# Fitting an antibody to a charged, helical surface of arsenate reductase

A surface that mixes charged and nonpolar groups poses a problem of compensation: a binder must cover the hydrocarbon while replacing the hydrogen bonds that polar groups lose when water leaves. The site considered here, on a bacterial arsenate reductase (glutaredoxin), sets glutamates, lysines and an arginine among isoleucine, alanine and proline, across helices and neighbouring loops. The binder is an antibody Fv.

Target sequence: MLKRIFNTSNELSKTIQLLGYNAEDLIRKNEAIFKEKYKGKSLRETEWVAAMIEHPKLMERPIVIGEKKAVVARPAEKLLELL

Starting design: VH: DVQLQESGPSLVKPSQTLSLTCSVTGDSIDNYNWSWIRKFPGNRLEYMGYVNDDGDALYNPSLKSRISITRDTSKNQYYLDLNSVTTEDTATYYCANLSLSYWGQGTLVTVSA VL: DIVLTQSPATLSVTPGNSVSLSCRASQSVEDLLHWYQQKSHESPRLLIKFASTLESGIPSRFSGSGSGTDFTLSINSVETEDFGMYFCQQSLNMPYTFGGGTKLEIK

Predicted structure:
């Protein structure tokens, strides 16, 4: 399933687990919002998740969610990891 | 910084649609997800739903598709429509960002014949 | 829906004394529990986010603790400006839900 928007912290946290990431790994650090609001801050896992829910532009997108794995679909060849 | 202001009618008749506007200043509405919350007489707070930066919305199931939250980027505003209101919809209505750290001052809407 | 139960419903305190307010969740909300103050004719004001993080601009006499299902808001040396309603709110799942509130009043 291709996913660009997450509705809840619980939903996003489960997807991060399927990615095999820490939440900060999903943060787009070149975005203006990151530089303005989050650069230099040390946030907890749940706080990074909440930041991406509040500011979808902050999150790496799109994410393809399979039954047992997820991948950030950049580049498209990453989809092969869902085998 | 970010400031929110609710506007709309203070009195609505039963069976009509309650329509409110939230005007946002200090930042673009494209940078946040935006919520509506209401407080009933007796101090009970209810989260109504939100609209995201793509214009998609998620609603509290308790409102059973009576609710619509929309936005207009060109006006830097977002909106609440609540259909088929009854006296039980009398409340103070607040706009807020998704994390509920910025709140408007609230507007009392009374539903009465 | 996740039910948040606040106790006591009303708490009378003499200014200068310390108090604790309880919020209990019907299932774990991890640390996604937030505390708000609402005075008469005002909008809610965020005090504590993520169970224990003090919001910028909030006096340090406010503190929060707990995780999972049991949470506490503490006010050290209550001031007269602190009386009003206090609500907890969870952001783990939609819909977000609020507790029923605790009224803090001057004894």
């Amino acid at each position: 399933m291709l996913k660009r928007i997450f509705n809840t912290s619980n939903e996003l946290s489960k997807t991060i687990q399927l990615l095999g990431y820490n939440a900060e790994d999903l943060i787009r650090k070149n975005e203006a919002i990151f530089k303005e609001k989050y650069k230099g801050k040390s946030l907890r896992e749940t706080e990074w998740v909440a930041a991406m829910i509040e500011h979808p532009k902050l999150m790496e997108r799109p994410i393809v969610i399979g039954e047992k794995k997820a991948v950030v679909a950049r580049p498209a060849e990453k989809l092969l990891e869902l085998l | 910084d970010v400031q929110l202001q609710e506007s709309g009618p203070s009195l609505v008749k039963p069976s009509q649609t309650l329509s409110l506007t939230c005007s946002v200043t200090g930042d673009s509405i494209d940078n946040y997800n935006w919520s509506w919350i209401r407080k009933f007489p007796g101090n009970r707070l209810e989260y109504m739903g939100y609209v995201n930066d793509d214009g998609d919305a998620l609603y509290n199931p308790s409102l059973k598709s009576r609710i619509s939250i929309t936005r207009d980027t060109s006006k830097n505003q977002y909106y609440l429509d609540l259909n088929s209101v009854t006296t039980e919809d009398t409340a103070t209505y607040y706009c807020a960002n998704l994390s509920l750290s910025y709140w408007g001052q609230g507007t009392l809407v009374t539903v009465s014949a | 829906d996740i039910v948040l139960t606040q106790s006591p419903a009303t708490l009378s305190v003499t200014p200068g004394n310390s108090v604790s307010l309880s919020c209990r969740a019907s299932q774990s909300v991890e640390d996604l529990l937030h505390w708000y103050q609402q005075k008469s004719h005002e909008s809610p004001r965020l005090l504590i986010k993520f169970a224990s993080t003090l919001e910028s601009g909030i006096p340090s006499r406010f503190s929060g603790s707990g995780s999972g299902t049991d949470f506490t808001l503490s006010i050290n040396s209550v001031e007269t400006e602190d009386f009003g309603m206090y609500f907890c709110q969870q952001s783990l799942n939609m819909p977000y839900t609020f507790g029923g509130g605790t009224k803090l009043e001057i004894k």

All structures are predicted, and every binding outcome is computed from them rather than measured. Numbering runs sequentially along each chain, not by an antibody scheme. Antibody residues are marked heavy or light, and unmarked residues belong to the target. Each design is built on, and compared with, the best design so far.

## Heavy Asn97Ser and Ser99Arg

In CDR-H3, heavy Asn97 and Ser99 both hydrogen-bond to the target's Glu54. The predicted outcome of mutating them, relative to the starting design, is a loss. No reliable complex emerges. Arginine could in principle pair with glutamate, but replacing both short polar partners may disrupt a close fit.

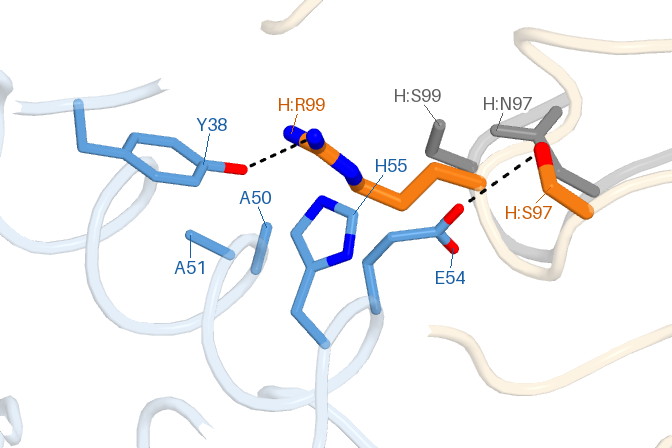
Heavy Asn97Ser and Ser99Arg near Glu54 and His55, with old side chains gray, new ones orange and target residues blue. These views use one predicted model apiece and draw its polar contacts as dashes; only those that persist from model to model count as bonds in the text.

## Heavy Ser99Tyr, light Leu32Ser and Asn93His

Heavy Ser99 bonds to Glu54, light Leu32 grazes Ser9 and Thr46, and light Asn93 bonds to Asn10. Together, the mutations seem neutral for predicted binding. Heavy Tyr99 keeps the backbone bond to Glu54, lies against Ala50, Ile53 and Glu54, and hydrogen-bonds to Ser9. The light chain, however, lets go of Thr8 and Asn10, so gains and losses may cancel.

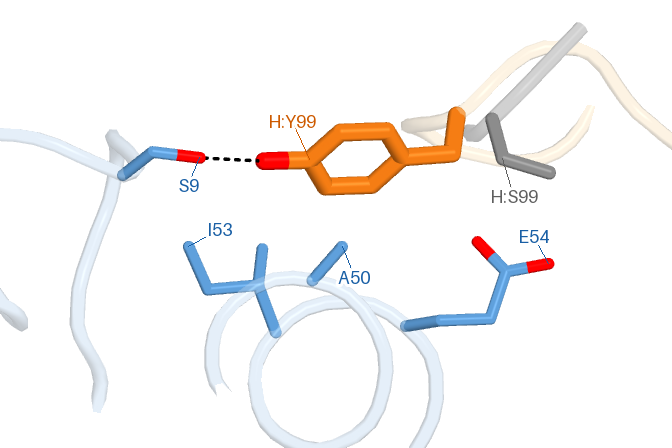
Heavy Ser99Tyr with Ser9, Ala50, Ile53 and Glu54.

## Heavy Asn97Asp and light Phe50Leu

Heavy Asn97 bonds to Glu54, while light Phe50 covers Glu47 and Ala50 and makes a backbone hydrogen bond with Arg44. On evaluation, this pair is predicted to hurt binding. The placement of the antibody becomes uncertain. A carboxylate beside Glu54 is a plausible cause, although the leucine may contribute.

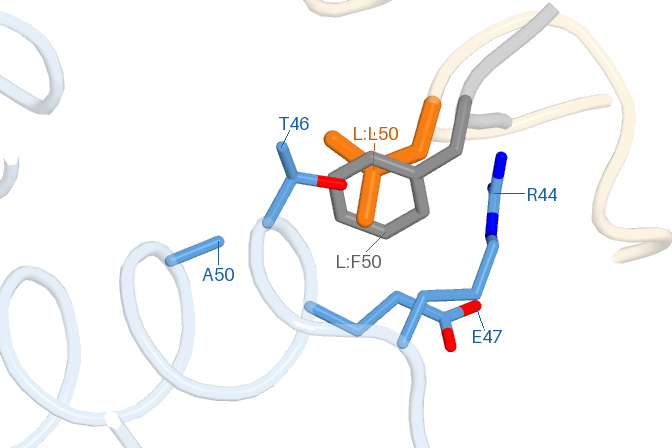
Light Phe50Leu with Arg44, Glu47 and Ala50.

## Heavy Asp53Ile, light Leu32Thr and Phe50His

Heavy Asp53 rests on Pro56, light Leu32 brushes Ser9 and Thr46, and light Phe50 covers Glu47 and Ala50. This design can be called neutral for predicted binding. Heavy Ile53 still meets Pro56, and light Thr32 only skims Thr46. Light His50 keeps the Arg44 bond and trades Ala50 for Thr46, suggesting that the position tolerates some variation.

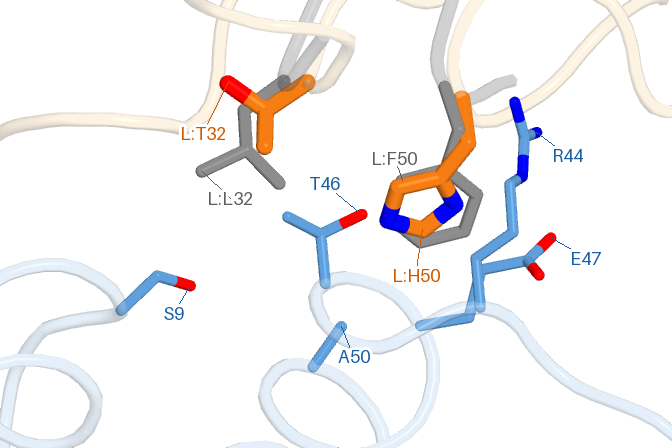
Light Phe50His and Leu32Thr with Arg44, Thr46, Glu47 and Ala50.

## Light Asp31Glu and Ser91Ile

Light Asp31 forms a salt bridge with Arg44 and a hydrogen bond with Thr46, whereas light Ser91 scarcely reaches Ser9. Against the best design so far, the computed outcome is a loss. The complex cannot be placed with confidence. Glutamate preserves the charge, but its extra methylene may misalign the carboxylate; alternatively, isoleucine may crowd CDR-L3.

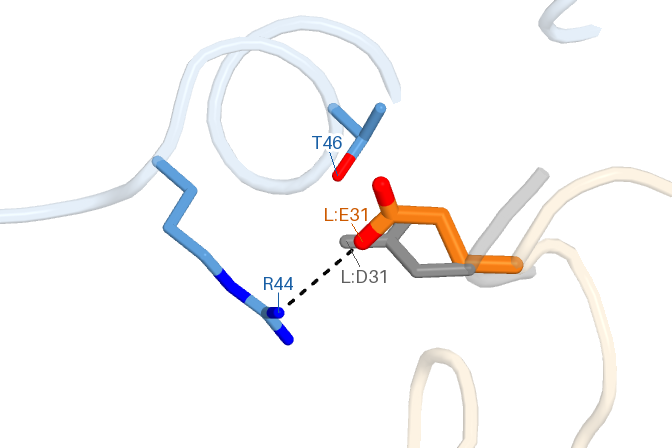
Light Asp31Glu with Arg44 and Thr46.

## Heavy Asn31Val and light Ser52Arg

Heavy Asn31 touches Ile33 and hydrogen-bonds to Lys57 and, through the backbone, His55. Light Ser52 lies just within reach of Arg44. The pair seems to help predicted binding and is carried forward. Heavy Val31 gives up the Lys57 bond but keeps the other contacts, and may be a better nonpolar partner for Ile33. Light Arg52 lies against Arg44 despite their like charges, and heavy Asp27 approaches Glu36, another like pair. These contacts do not clearly explain the gain.

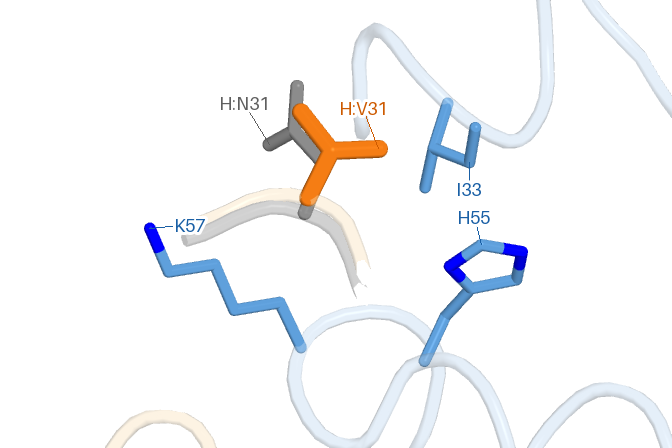
Heavy Asn31Val with Ile33, His55 and Lys57.

## Heavy Val31Tyr and Asn97Tyr

Heavy Val31 contacts Ile33 and His55, and heavy Asn97 now simply rests against Glu54. Evaluation predicts that the two tyrosines hurt binding greatly. No dependable pose is found, perhaps because one or both rings exceed the space available.

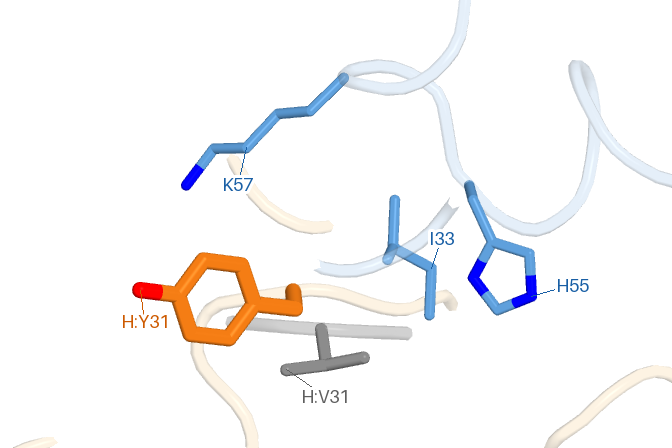
Heavy Val31Tyr with Ile33, His55 and Lys57.

## Heavy Leu98Lys, light Asp31Thr and Phe50Lys

Heavy Leu98 lies on Ile53 and Glu54, light Asp31 pairs with Arg44, and light Phe50 covers Glu47 and Ala50. This combination counts as a large predicted loss, with no well-defined complex. It removes the salt bridge and puts charges in place of two hydrophobic side chains, any of which could be costly.

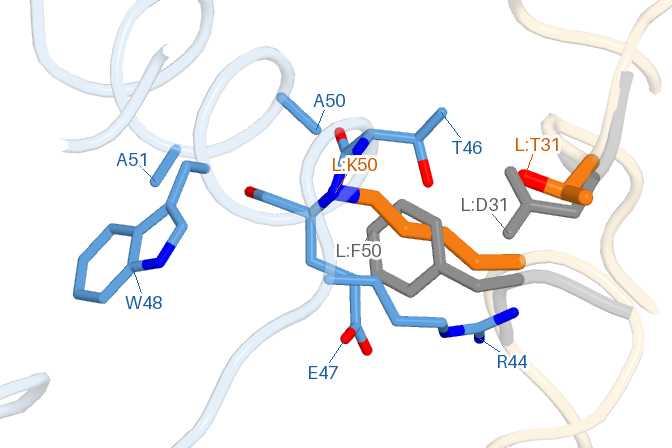
Light Phe50Lys and Asp31Thr, laid onto the earlier design's pose, with Arg44, Thr46, Glu47 and Ala50.

## Heavy Tyr32Leu and Asp53Trp

Heavy Tyr32 hydrogen-bonds to Lys37 and leans on Glu54 and His55, while heavy Asp53 touches Pro56. Compared with the best design so far, the modelled outcome is a loss. Heavy Leu32 retains the packing but has no hydroxyl for Lys37, and the bond from heavy Val31 to His55 also disappears. Heavy Trp53 reaches Lys57 as well as Pro56, apparently without compensating.

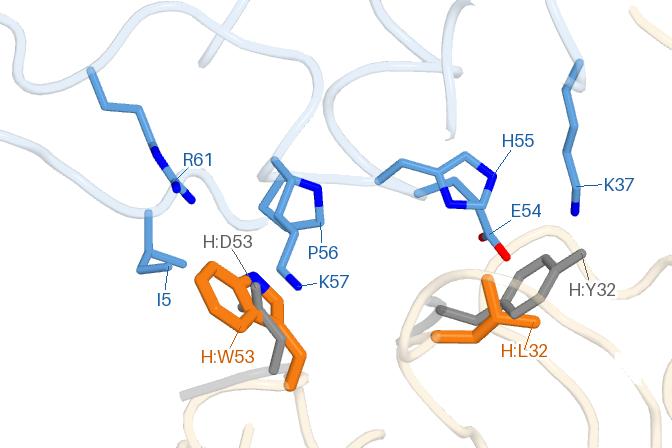
Heavy Tyr32Leu and Asp53Trp with Lys37, His55, Pro56 and Lys57.

## Heavy Leu98Tyr and light Asn93Gln

Heavy Leu98 contacts Ile53 and Glu54, and light Asn93 bonds to Asn10. These mutations seem to hurt predicted binding. Heavy Tyr98 reproduces the leucine's contacts, but light Gln93 finds no stable partner and light Met94 leaves Thr8. Although light Thr53 gains a bond to Glu47, the loosening of CDR-L3 may outweigh it.

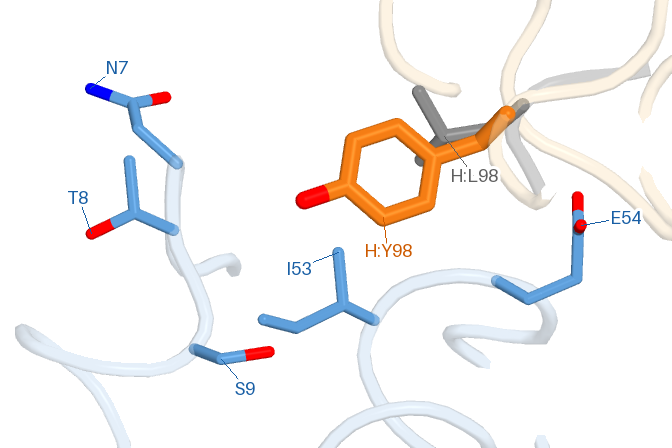
Heavy Leu98Tyr with Ile53 and Glu54.

## Heavy Asn33Ile and light Phe50Val

Heavy Asn33 hydrogen-bonds to the backbone of Ile53 and touches Pro56; light Phe50 covers Glu47 and Ala50. When evaluated, the pair is predicted to hurt binding severely. No convincing pose remains. Isoleucine cannot supply the amide's hydrogen bond, and valine may be too short to cover the helix.

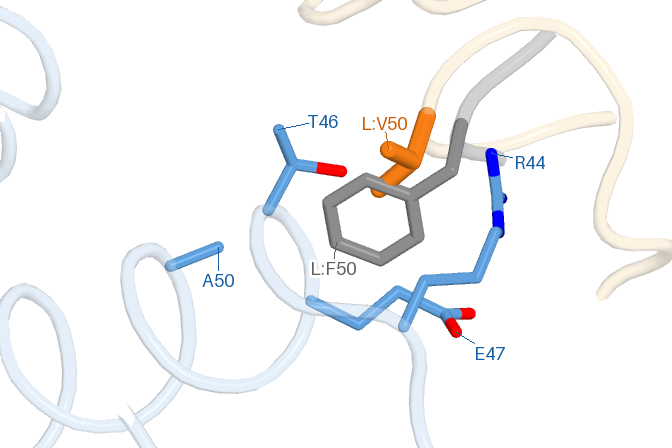
Light Phe50Val with Arg44, Glu47 and Ala50.

## Heavy Tyr32His and Tyr50Leu, light Leu32His

Heavy Tyr32 bonds to Lys37 and heavy Tyr50 to Asn7, while light Leu32 grazes Ser9 and Thr46. This design ranks as a large loss for predicted binding. Its position on the target is unresolved. Removing both tyrosine hydroxyls plausibly weakens separate anchors, though the light-chain mutation may share responsibility.

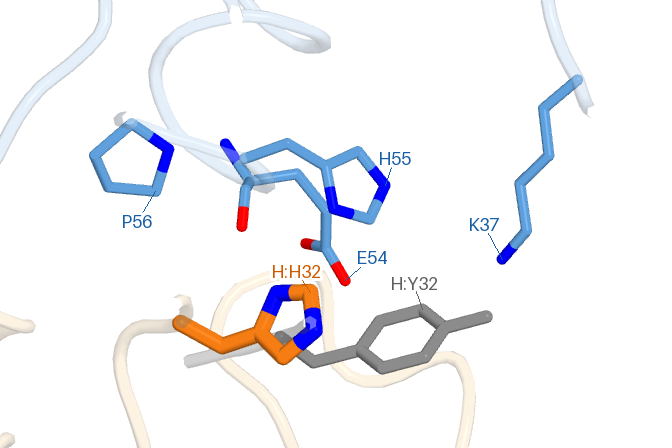
Heavy Tyr32His with Lys37, Glu54 and His55.

## Light Glu30Leu and Asn93Asp

Light Glu30 only brushes Thr46, and light Asn93 bonds to Asn10. With the best design so far as the reference, the predicted outcome is a gain, and both mutations are kept. Light Leu30 remains marginal, while light Asp93 hydrogen-bonds to Thr8 as well as Asn10 and packs against the latter. A short carboxylate seems to suit these neighbouring donors, although its effect is not isolated.

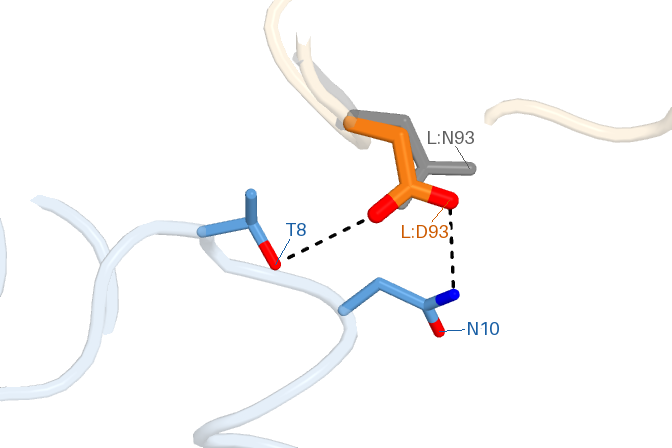
Light Asn93Asp with Thr8 and Asn10.

## Heavy Tyr50Pro and Asn52Asp, light Ser91Lys

Heavy Tyr50 now bonds to both the side chain and backbone of Asn7. Heavy Asn52 and light Ser91 lightly touch Ile5 and Ser9, respectively. The mutations seem to hurt predicted binding badly, leaving no trustworthy pose. Proline removes the Asn7 bonds and may distort the strand entering CDR-H2, and the new charges may also be poorly accommodated.

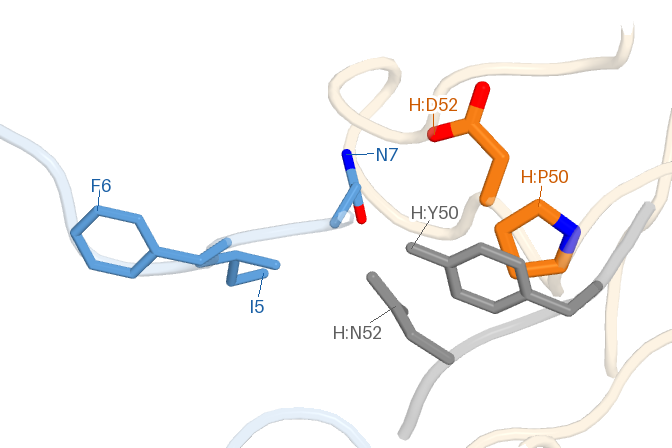
Heavy Tyr50Pro and Asn52Asp with Ile5, Phe6 and Asn7.

## Heavy Ser99Glu and light Phe50Tyr

Heavy Ser99 bonds to Glu54, and light Phe50 contacts Arg44, Glu47 and Ala50. In the computed evaluation, this pair hurts binding greatly. Light Tyr50 preserves the phenylalanine's contacts. Heavy Glu99 keeps its backbone bond but brings a negative charge against Glu54, and heavy Asn33 loses its backbone bond to that residue. Repulsion is the likelier explanation.

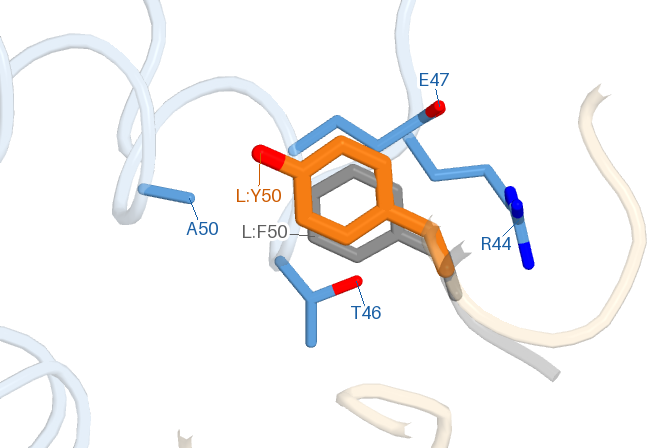
Light Phe50Tyr with Arg44, Glu47 and Ala50.

## Heavy Leu98Phe and light Asp93Arg

Heavy Leu98 lies on Ile53 and Glu54, and light Asp93 bonds to Thr8 and Asn10. This design must be called a large predicted loss, and its pose is uncertain. Since tyrosine could reproduce the contacts of heavy Leu98, suspicion falls more on arginine, which replaces a short hydrogen-bond acceptor with a long donor.

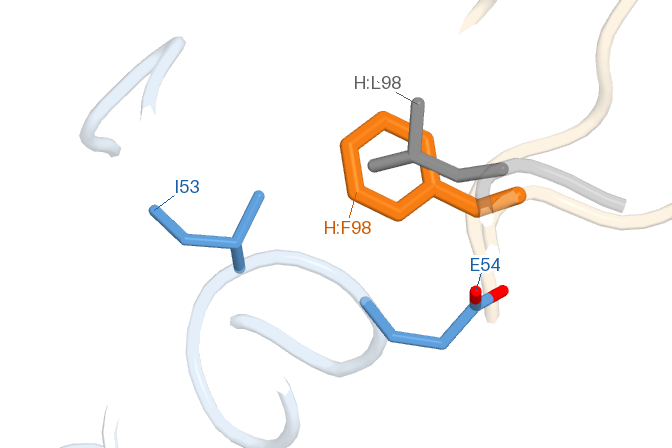
Heavy Leu98Phe, laid onto the earlier design's pose, with Ile53 and Glu54.

## Heavy Asp53Tyr and Asp54Leu, light Phe50Met

Heavy Asp53 touches Pro56, heavy Asp54 touches Ile5, and light Phe50 covers Glu47 and Ala50. Relative to the best design so far, the predicted outcome is a gain, and the mutations are retained. Heavy Tyr53 spans Ile5, Pro56 and Lys57 and hydrogen-bonds to Glu60, a bond that neither isoleucine nor tryptophan made. Heavy Leu54 only skims Ile5 and Glu60. Light Met50 keeps the earlier contacts and adds Thr46. Broader packing and the removal of acids near Glu60 may together outweigh the loss of backbone bonds to Glu54 and His55.

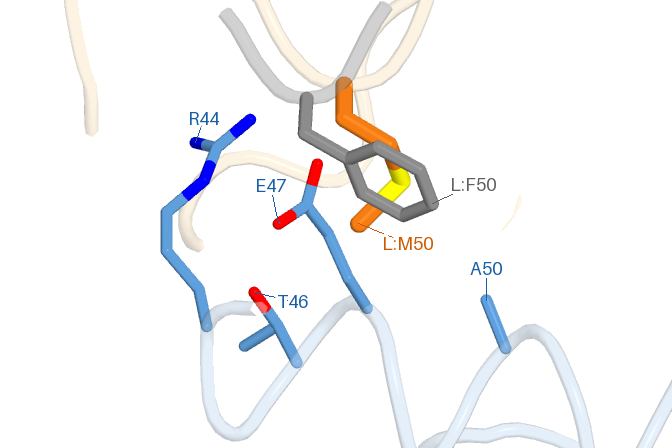
Light Phe50Met with Arg44, Thr46, Glu47 and Ala50.

## The resulting antibody

This last design is the best overall. It carries heavy Asn31Val, Asp53Tyr and Asp54Leu with light Glu30Leu, Phe50Met, Ser52Arg and Asn93Asp. Its predicted binding is far better than that of the starting design, although the modelled interface is only moderately confident.

Final design: VH: DVQLQESGPSLVKPSQTLSLTCSVTGDSIDVYNWSWIRKFPGNRLEYMGYVNYLGDALYNPSLKSRISITRDTSKNQYYLDLNSVTTEDTATYYCANLSLSYWGQGTLVTVSA VL: DIVLTQSPATLSVTPGNSVSLSCRASQSVLDLLHWYQQKSHESPRLLIKMARTLESGIPSRFSGSGSGTDFTLSINSVETEDFGMYFCQQSLDMPYTFGGGTKLEIK

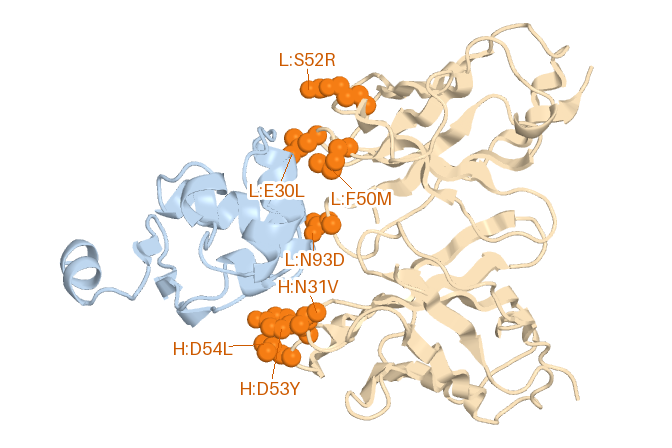
The whole final complex, with the target pale blue, the antibody pale orange and side chains that differ from the start as orange spheres.

## What the target asks of a binder

Because mutations were made in groups, individual preferences remain inferences. Around Ile53 and Glu54, the predictions favor asparagine at heavy 33 and 97, leucine at heavy 98 and an uncharged residue such as serine at heavy 99. They favor tyrosines at heavy 32 against His55, at heavy 50 for bonding to Asn7, and at heavy 53 for covering Pro56 while reaching Glu60.

On the light chain, they favor short acids: aspartate at 31 for Arg44 and Thr46, and at 93 for Thr8 and Asn10. Light 50 appears to need an uncharged side chain large enough to lie across the helix around Glu47, such as methionine or phenylalanine.

The changes to avoid, on these predictions, are acids beside Glu54, lysines in place of hydrophobic contacts, longer side chains at light 31 or 93, and the loss of the hydrogen-bonding groups that meet Asn7 and the backbone of Ile53.